# Shaping a Minibinder Against a YopX Domain

A phenylalanine on a strand of the target offers a binder two holds: a backbone available for strand pairing and an aromatic ring for side chains to gather around. The target is a YopX protein domain-containing protein from the Terrabacteria group, and its partner is a 65-residue minibinder.

Target sequence: MATMIKFRAWDKVTSSYRKVLEIEFYPDGELKKVKVAGLQRKGTITPDNLVLEQFTGLKDINGKEIYEGDILEVTIDGAVQADKYLVKHVWDPHVWIEESDGYYAVSKMKVQGNVHENPELLEEDK

Starting binder sequence: QISNRLKVKFKDSSISEELKKKIQQAAYELVKDFKNSDEYAKKIWKEAKKEAPNLSVTIIFIDDQ

Computed backbone of the complex, before any changes:
Amino acid sequence: MATMIKFRAWDKVTSSYRKVLEIEFYPDGELKKVKVAGLQRKGTITPDNLVLEQFTGLKDINGKEIYEGDILEVTIDGAVQADKYLVKHVWDPHVWIEESDGYYAVSKMKVQGNVHENPELLEEDK
Amino acid sequence: QISNRLKVKFKDSSISEELKKKIQQAAYELVKDFKNSDEYAKKIWKEAKKEAPNLSVTIIFIDDQ
Repeated sequence: MATMIKFRAWDKVTSSYRKVLEIEFYPDGELKKVKVAGLQRKGTITPDNLVLEQFTGLKDINGKEIYEGDILEVTIDGAVQADKYLVKHVWDPHVWIEESDGYYAVSKMKVQGNVHENPELLEEDK
Repeated sequence: QISNRLKVKFKDSSISEELKKKIQQAAYELVKDFKNSDEYAKKIWKEAKKEAPNLSVTIIFIDDQ
């Protein structure tokens, strides 16, 4: 975890994810702006126009990197432990690693979507 | 495998090297768990503001793998 610190940014203007290159702070530690990747040139996004989401350090069963904002299905030994589990915090999916830390159990996580592109996945009535 | 490093850039270079090292550590603690940043890191930022009120700190994510 400490050796793999990175972020993605949900760009509210373009409704798409951007790779975060730099984060700049005001003297009081508040977020000032974020520089993001682009094909021809880099862009800068202000806090009102983005949502920062941190890499958890974990990958799902398909090798997809798990970020805050992702919505997961979690199974242990073939049994679904959580359906539509929202990753709210960088440490949230690590609880499933600890619960399957027993010698014979393996947790599996599958990214089903994210809170920005798939908000319908978090609706409770089904 | 390590996929990135962090570089901290200061726009105000008048601060002491000792404080620069403290800010580098505080920046690391801030981004290690951004939503639950360490109270220690926040205290170091307040000290930095007193010494260099126009200080601006940029964290650069370097992919050197």

All structures here, and all verdicts on whether a change helps, harms or preserves binding, are computed rather than measured. Each trial changes the running best binder, initially the starting design.

## 1. L55V

Binder loop residue L55 grazes target Y26 and P27. With valine, predicted affinity is essentially unchanged, so the starting design stays. V55 only brushes P27, suggesting a peripheral position.

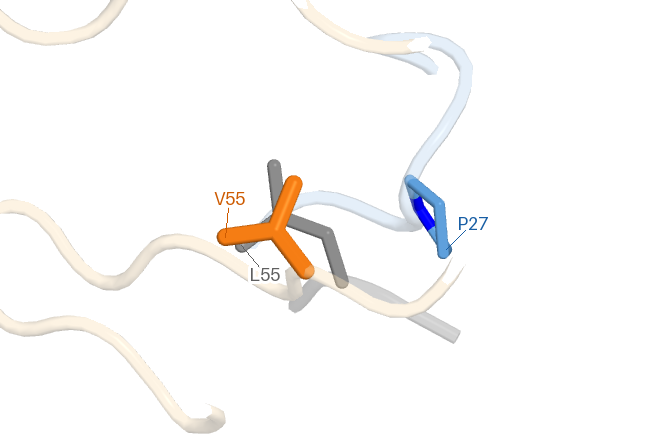
L55V beside target P27, with the old side chain gray, the new one orange and target residues blue. Each close-up shows one of several predicted models, with close polar atoms joined by dashes; a bond that most other predictions lack is treated as absent in the text.

## 2. K11Q/V31L

Binder K11 forms a salt bridge with target E24, near the like-charged K32 and K33. In helix 1, binder V31 rests on target I5 and F7, its backbone hydrogen-bonding to Q54. The pair is predicted to preserve binding and is not kept. L31 retains those contacts, while Q11 has no lasting partner. Lost attraction and relieved repulsion may cancel.

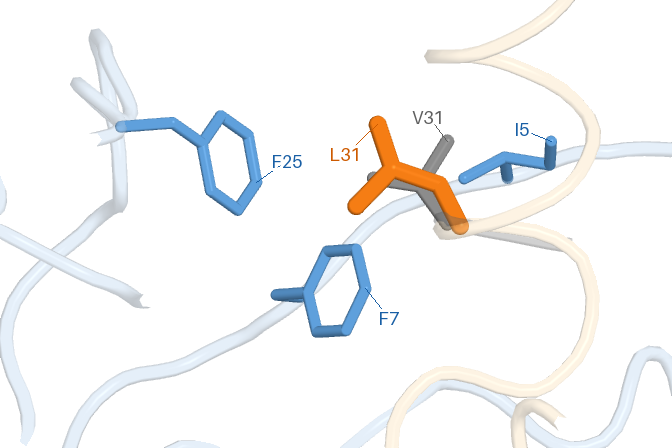
V31L with target I5, F7 and F25.

## 3. L6E/K11V

Binder L6, in strand 1, lightly touches target I5, and binder K11 pairs with target E24. Predicted affinity decreases sharply, and the binder cannot be placed reliably. Since the previous trial tolerates losing the salt bridge, a charge beside hydrophobic I5 is the likelier cause, though neither change is isolated.

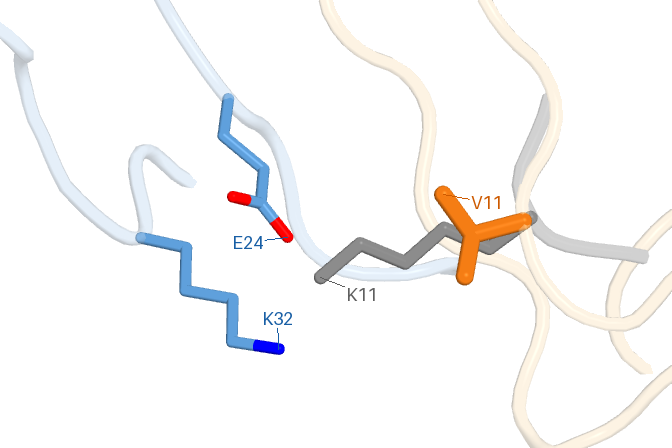
K11V with target E24 and K32.

## 4. L55E

Glutamate replaces the binder leucine that skims target Y26 and P27. The variant is equivalent by the score and is set aside. E55 touches both just as lightly, and binder K49 now meets target D28. Position 55 again appears permissive.

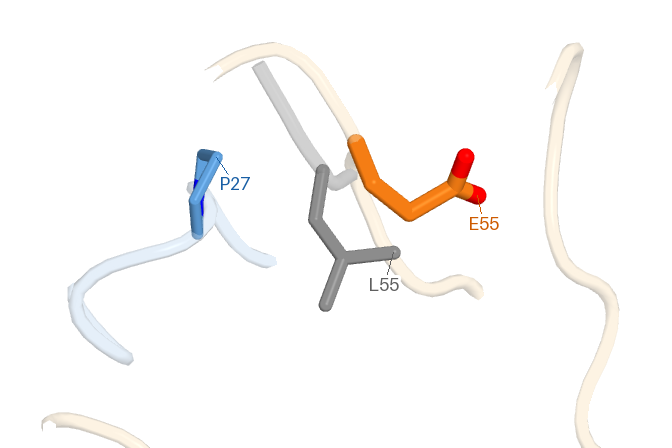
L55E beside target P27.

## 5. I59L

In strand 2, binder I59 pairs its backbone with target I23 and leans on F25, the phenylalanine introduced above. Leucine is predicted to impair binding. Both interactions persist, and binder F61 even gains target K6, so contacts do not explain the loss. Isoleucine's β-branching may suit the strand better.

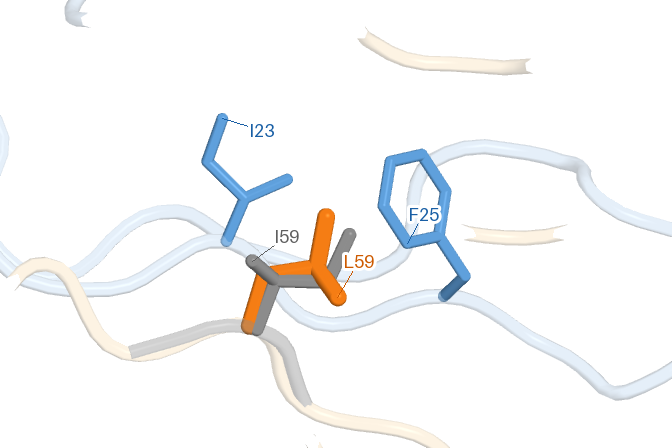
I59L with target I23 and F25.

## 6. L55G/T58I

Binder L55 borders target Y26 and P27, while binder T58, in strand 2, lies against target E22 and E24. Predicted affinity holds level, leaving the running best in place. Both new residues keep those neighbors. Elsewhere, binder K49 gains a salt bridge to target D28, and target F25 trades binder W45 for V31, shifts that may offset each other.

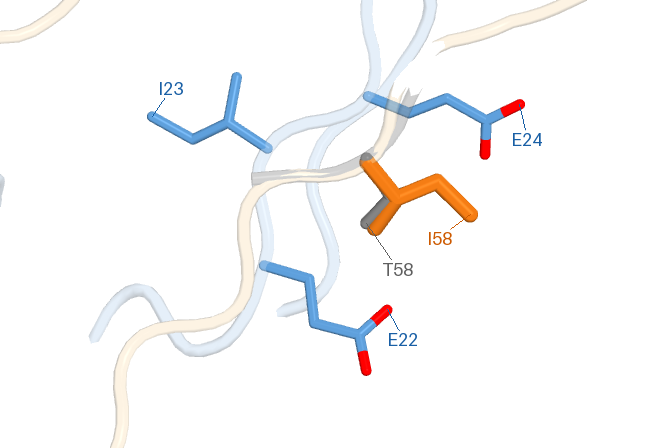
T58I with target E22, I23 and E24.

## 7. D33K

Binder loop residue D33 hydrogen-bonds to target H89 and nestles against V90 and W91. The lysine variant is inferior by the score, and its placement is uncertain. A long, positive side chain probably cannot replace a short hydrogen-bond acceptor beside the histidine.

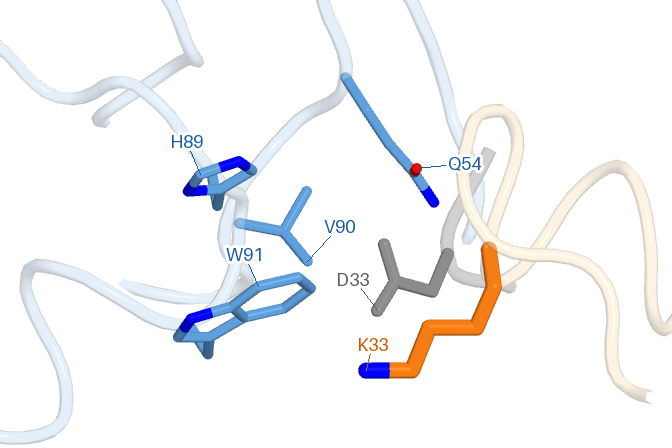
D33K with target Q54, H89, V90 and W91.

## 8. V57I/F61V

Binder V57 and F61, in strand 2, pair their backbones with target F25 and L21 respectively. The F61 ring also sits among target I5, F7, V20 and I23. Predicted affinity decreases, and no dependable complex emerges. Valine may underfill the ring's hydrophobic site, although V57I could contribute.

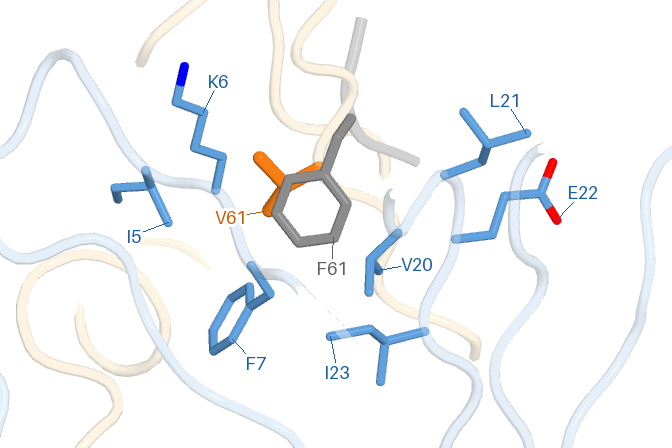
F61V, with the variant laid onto the earlier design's pose, among target I5, F7, V20 and I23.

## 9. D33Y/S56H

Two binder loop residues are involved: D33 hydrogen-bonds to target H89, and S56 to target E24. The pair is predicted to impair binding severely, with no trustworthy bound arrangement. Bulky rings may disrupt both polar contacts, but their effects cannot be separated.

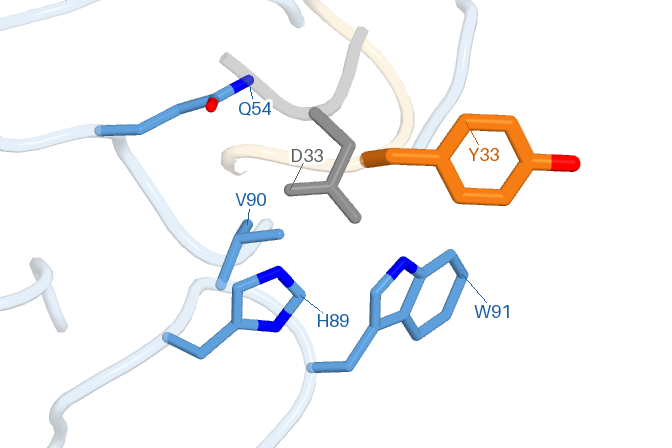
D33Y, with the variant laid onto the earlier design's pose, near target Q54, H89, V90 and W91.

## 10. Y40R

Binder Y40, in helix 2, makes no persistent contact with the target. Predicted affinity increases, and Y40R enters the running best. R40 also lacks a steady partner, but binder V31 gains target F25, and binder K49 forms a salt bridge with target D28. Both gains also appear in trial 6 without net benefit, so the cause is unclear and probably indirect.

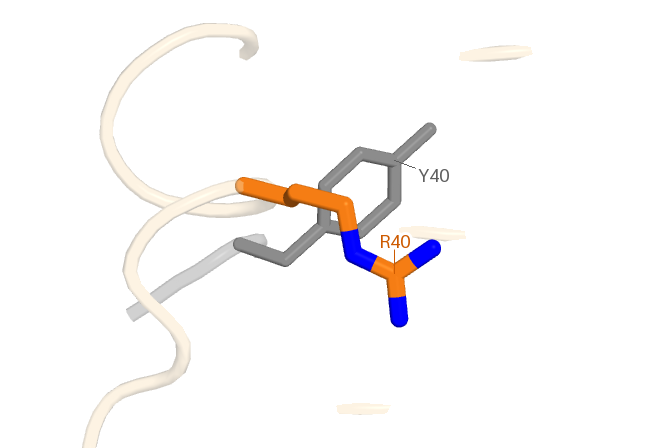
Y40R, with no target residue close enough to draw.

## 11. K35Y

In the running best, binder loop residue K35 touches target H89 and hydrogen-bonds to the backbone of K88. Tyrosine leaves predicted affinity about the same and is not adopted. Y35 bonds to the backbone of target L52 instead, perhaps an even exchange.

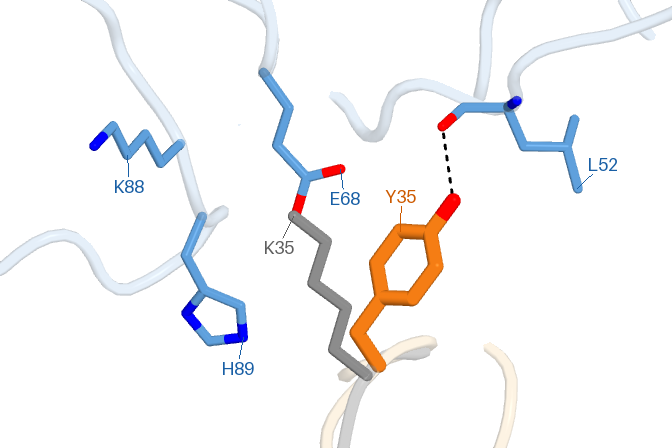
K35Y with target L52, E68, K88 and H89.

## 12. Q1E/K35L

The binder's N-terminal Q1 brushes target A2, while its K35 engages target K88 and H89. This variant is far inferior by the score and has no reliable docked position. Unlike lysine or tyrosine, leucine offers no side-chain hydrogen bond, which may matter, but so may the new terminal charge.

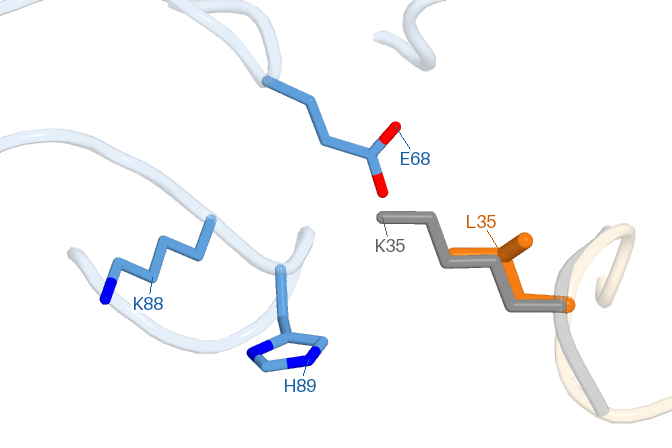
K35L with target E68, K88 and H89.

## 13. L30K/S56T

Binder L30, in helix 1, contacts target F25, and binder S56 touches and hydrogen-bonds to target E24. Together the changes are predicted to improve binding, and both carry forward. K30 still meets F25, presumably through its hydrocarbon stem, though binder V31 loses that contact. T56 stays against E24 but hydrogen-bonds to target K32. Either change could account for the gain.

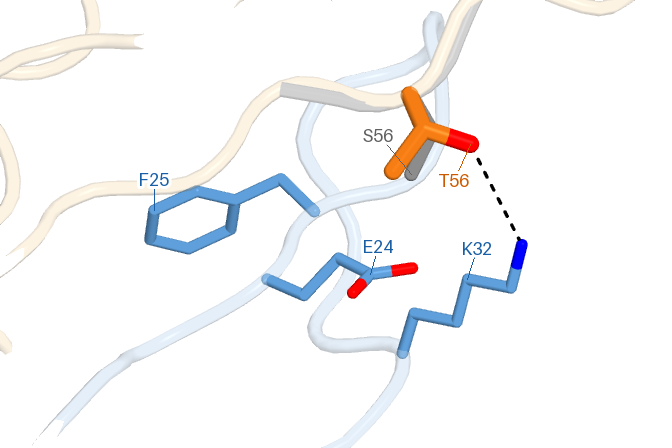
S56T with target E24, F25 and K32.

## 14. D64E

Binder D64, in the C-terminal tail, has no consistent target partner. Glutamate is superior by the score and joins the running best. E64 lies against target K6 and K19, with a backbone hydrogen bond to K19, and binder Q65 now bonds to the backbone of target L21. The extra methylene may let the tail settle by these lysines, outweighing two losses: binder R5's contact with target M4 and binder D63's salt bridge with K19.

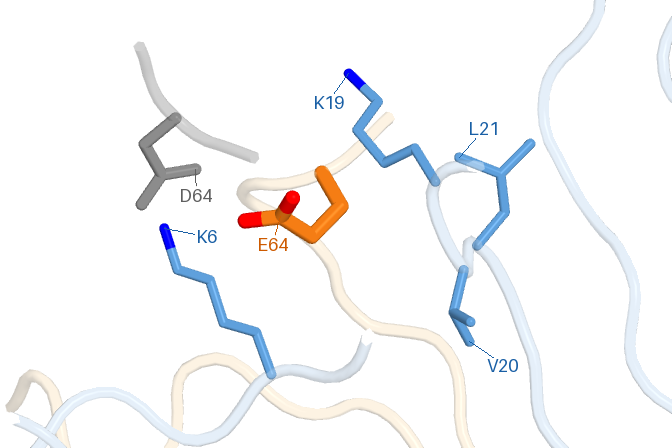
D64E, with the old binder laid onto the new pose, beside target K6, K19, V20 and L21.

## 15. E64G

Glycine replaces the binder glutamate lying against target K6 and K19. Predicted affinity decreases. G64 holds no lasting contact, and binder Q65 loses its bond to target L21. A missing side chain and greater flexibility plausibly loosen the tail.

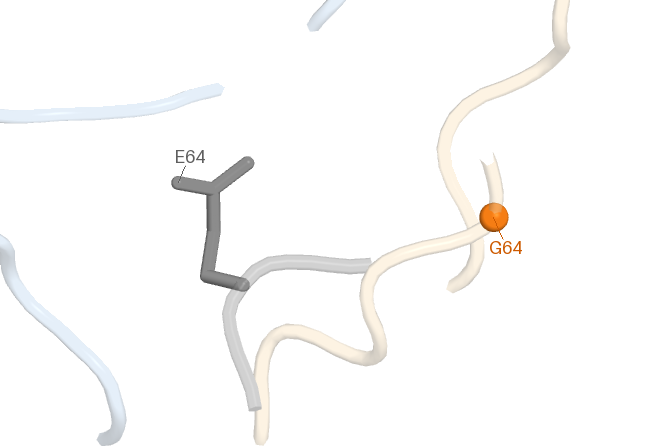
E64G, with the old binder laid onto the new pose and no target residue close enough to draw.

## 16. V31A

Binder V31 covers target I5 and F7, its backbone bonded to Q54. With alanine, predicted affinity decreases greatly. The hydrogen bond survives, but both hydrophobic contacts vanish. Since leucine keeps them in trial 2, the position seems to need sufficient nonpolar bulk.

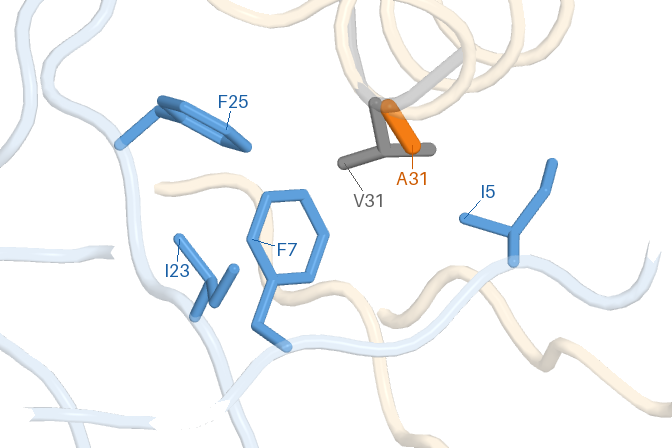
V31A with target I5, F7, I23 and F25.

## 17. Q65G

The binder's terminal Q65 hydrogen-bonds to the backbone of target L21. Glycine is predicted to impair binding. That bond disappears, and binder E64 loses its contact with target K6 and its hydrogen bond to K19. The two tail residues appear to support each other.

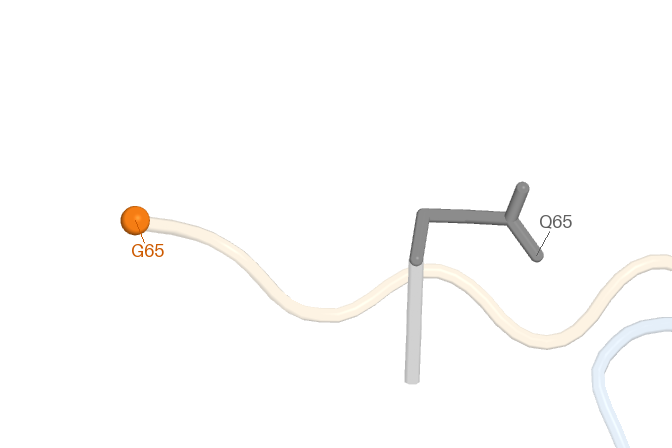
Q65G, with the old binder laid onto the new pose and no target residue near enough to show.

## 18. F61R/E64V

Binder F61 contacts target I5 through F7 and V20 through I23, while binder E64 meets target K6 and K19. The result is far inferior by the score. R61 keeps only K6 and the backbone pairing with L21, and both V64 and Q65 disengage. Charge probably suits this largely hydrophobic site poorly, but the loosened tail may share responsibility.

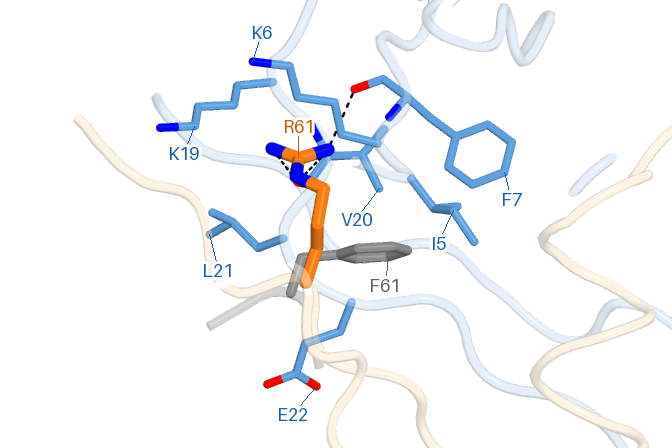
F61R with target I5, K6, F7, V20 and L21.

## What the target wants

The overall best design comes from trial 14 and carries L30K/Y40R/S56T/D64E. It is predicted to bind far better than the start.

Final binder sequence: QISNRLKVKFKDSSISEELKKKIQQAAYEKVKDFKNSDERAKKIWKEAKKEAPNLTVTIIFIDEQ

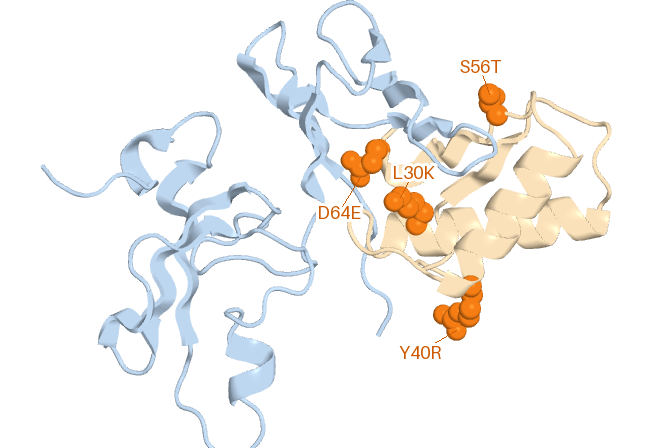
The final complex, with the target pale blue, the binder pale orange and side chains that differ from the start as orange spheres.

The predictions favor a binder strand whose positions 57, 59 and 61 pair with target F25, I23 and L21, with isoleucine preferred over leucine at 59. Around target I5 and F7, they favor nonpolar bulk: valine or leucine at binder position 31 and, judging from paired changes, phenylalanine at 61. Binder F34 also contacts target F7 and F25 but is untested.

Among polar contacts, they favor aspartate at binder position 33 beside target H89, probably a hydrogen-bond donor at 35, and a tail with glutamate at 64 and glutamine at 65 reaching target K6, K19 and L21. Binder R40 and the K30/T56 pair are also favored, for less certain reasons, while position 55 tolerates variety.

The predictions disfavor alanine at 31, charge reversal at 33 and glycine at 64 or 65. More tentatively, they argue against placing charge at 6 or 61, where the binder faces the target's hydrophobic patch.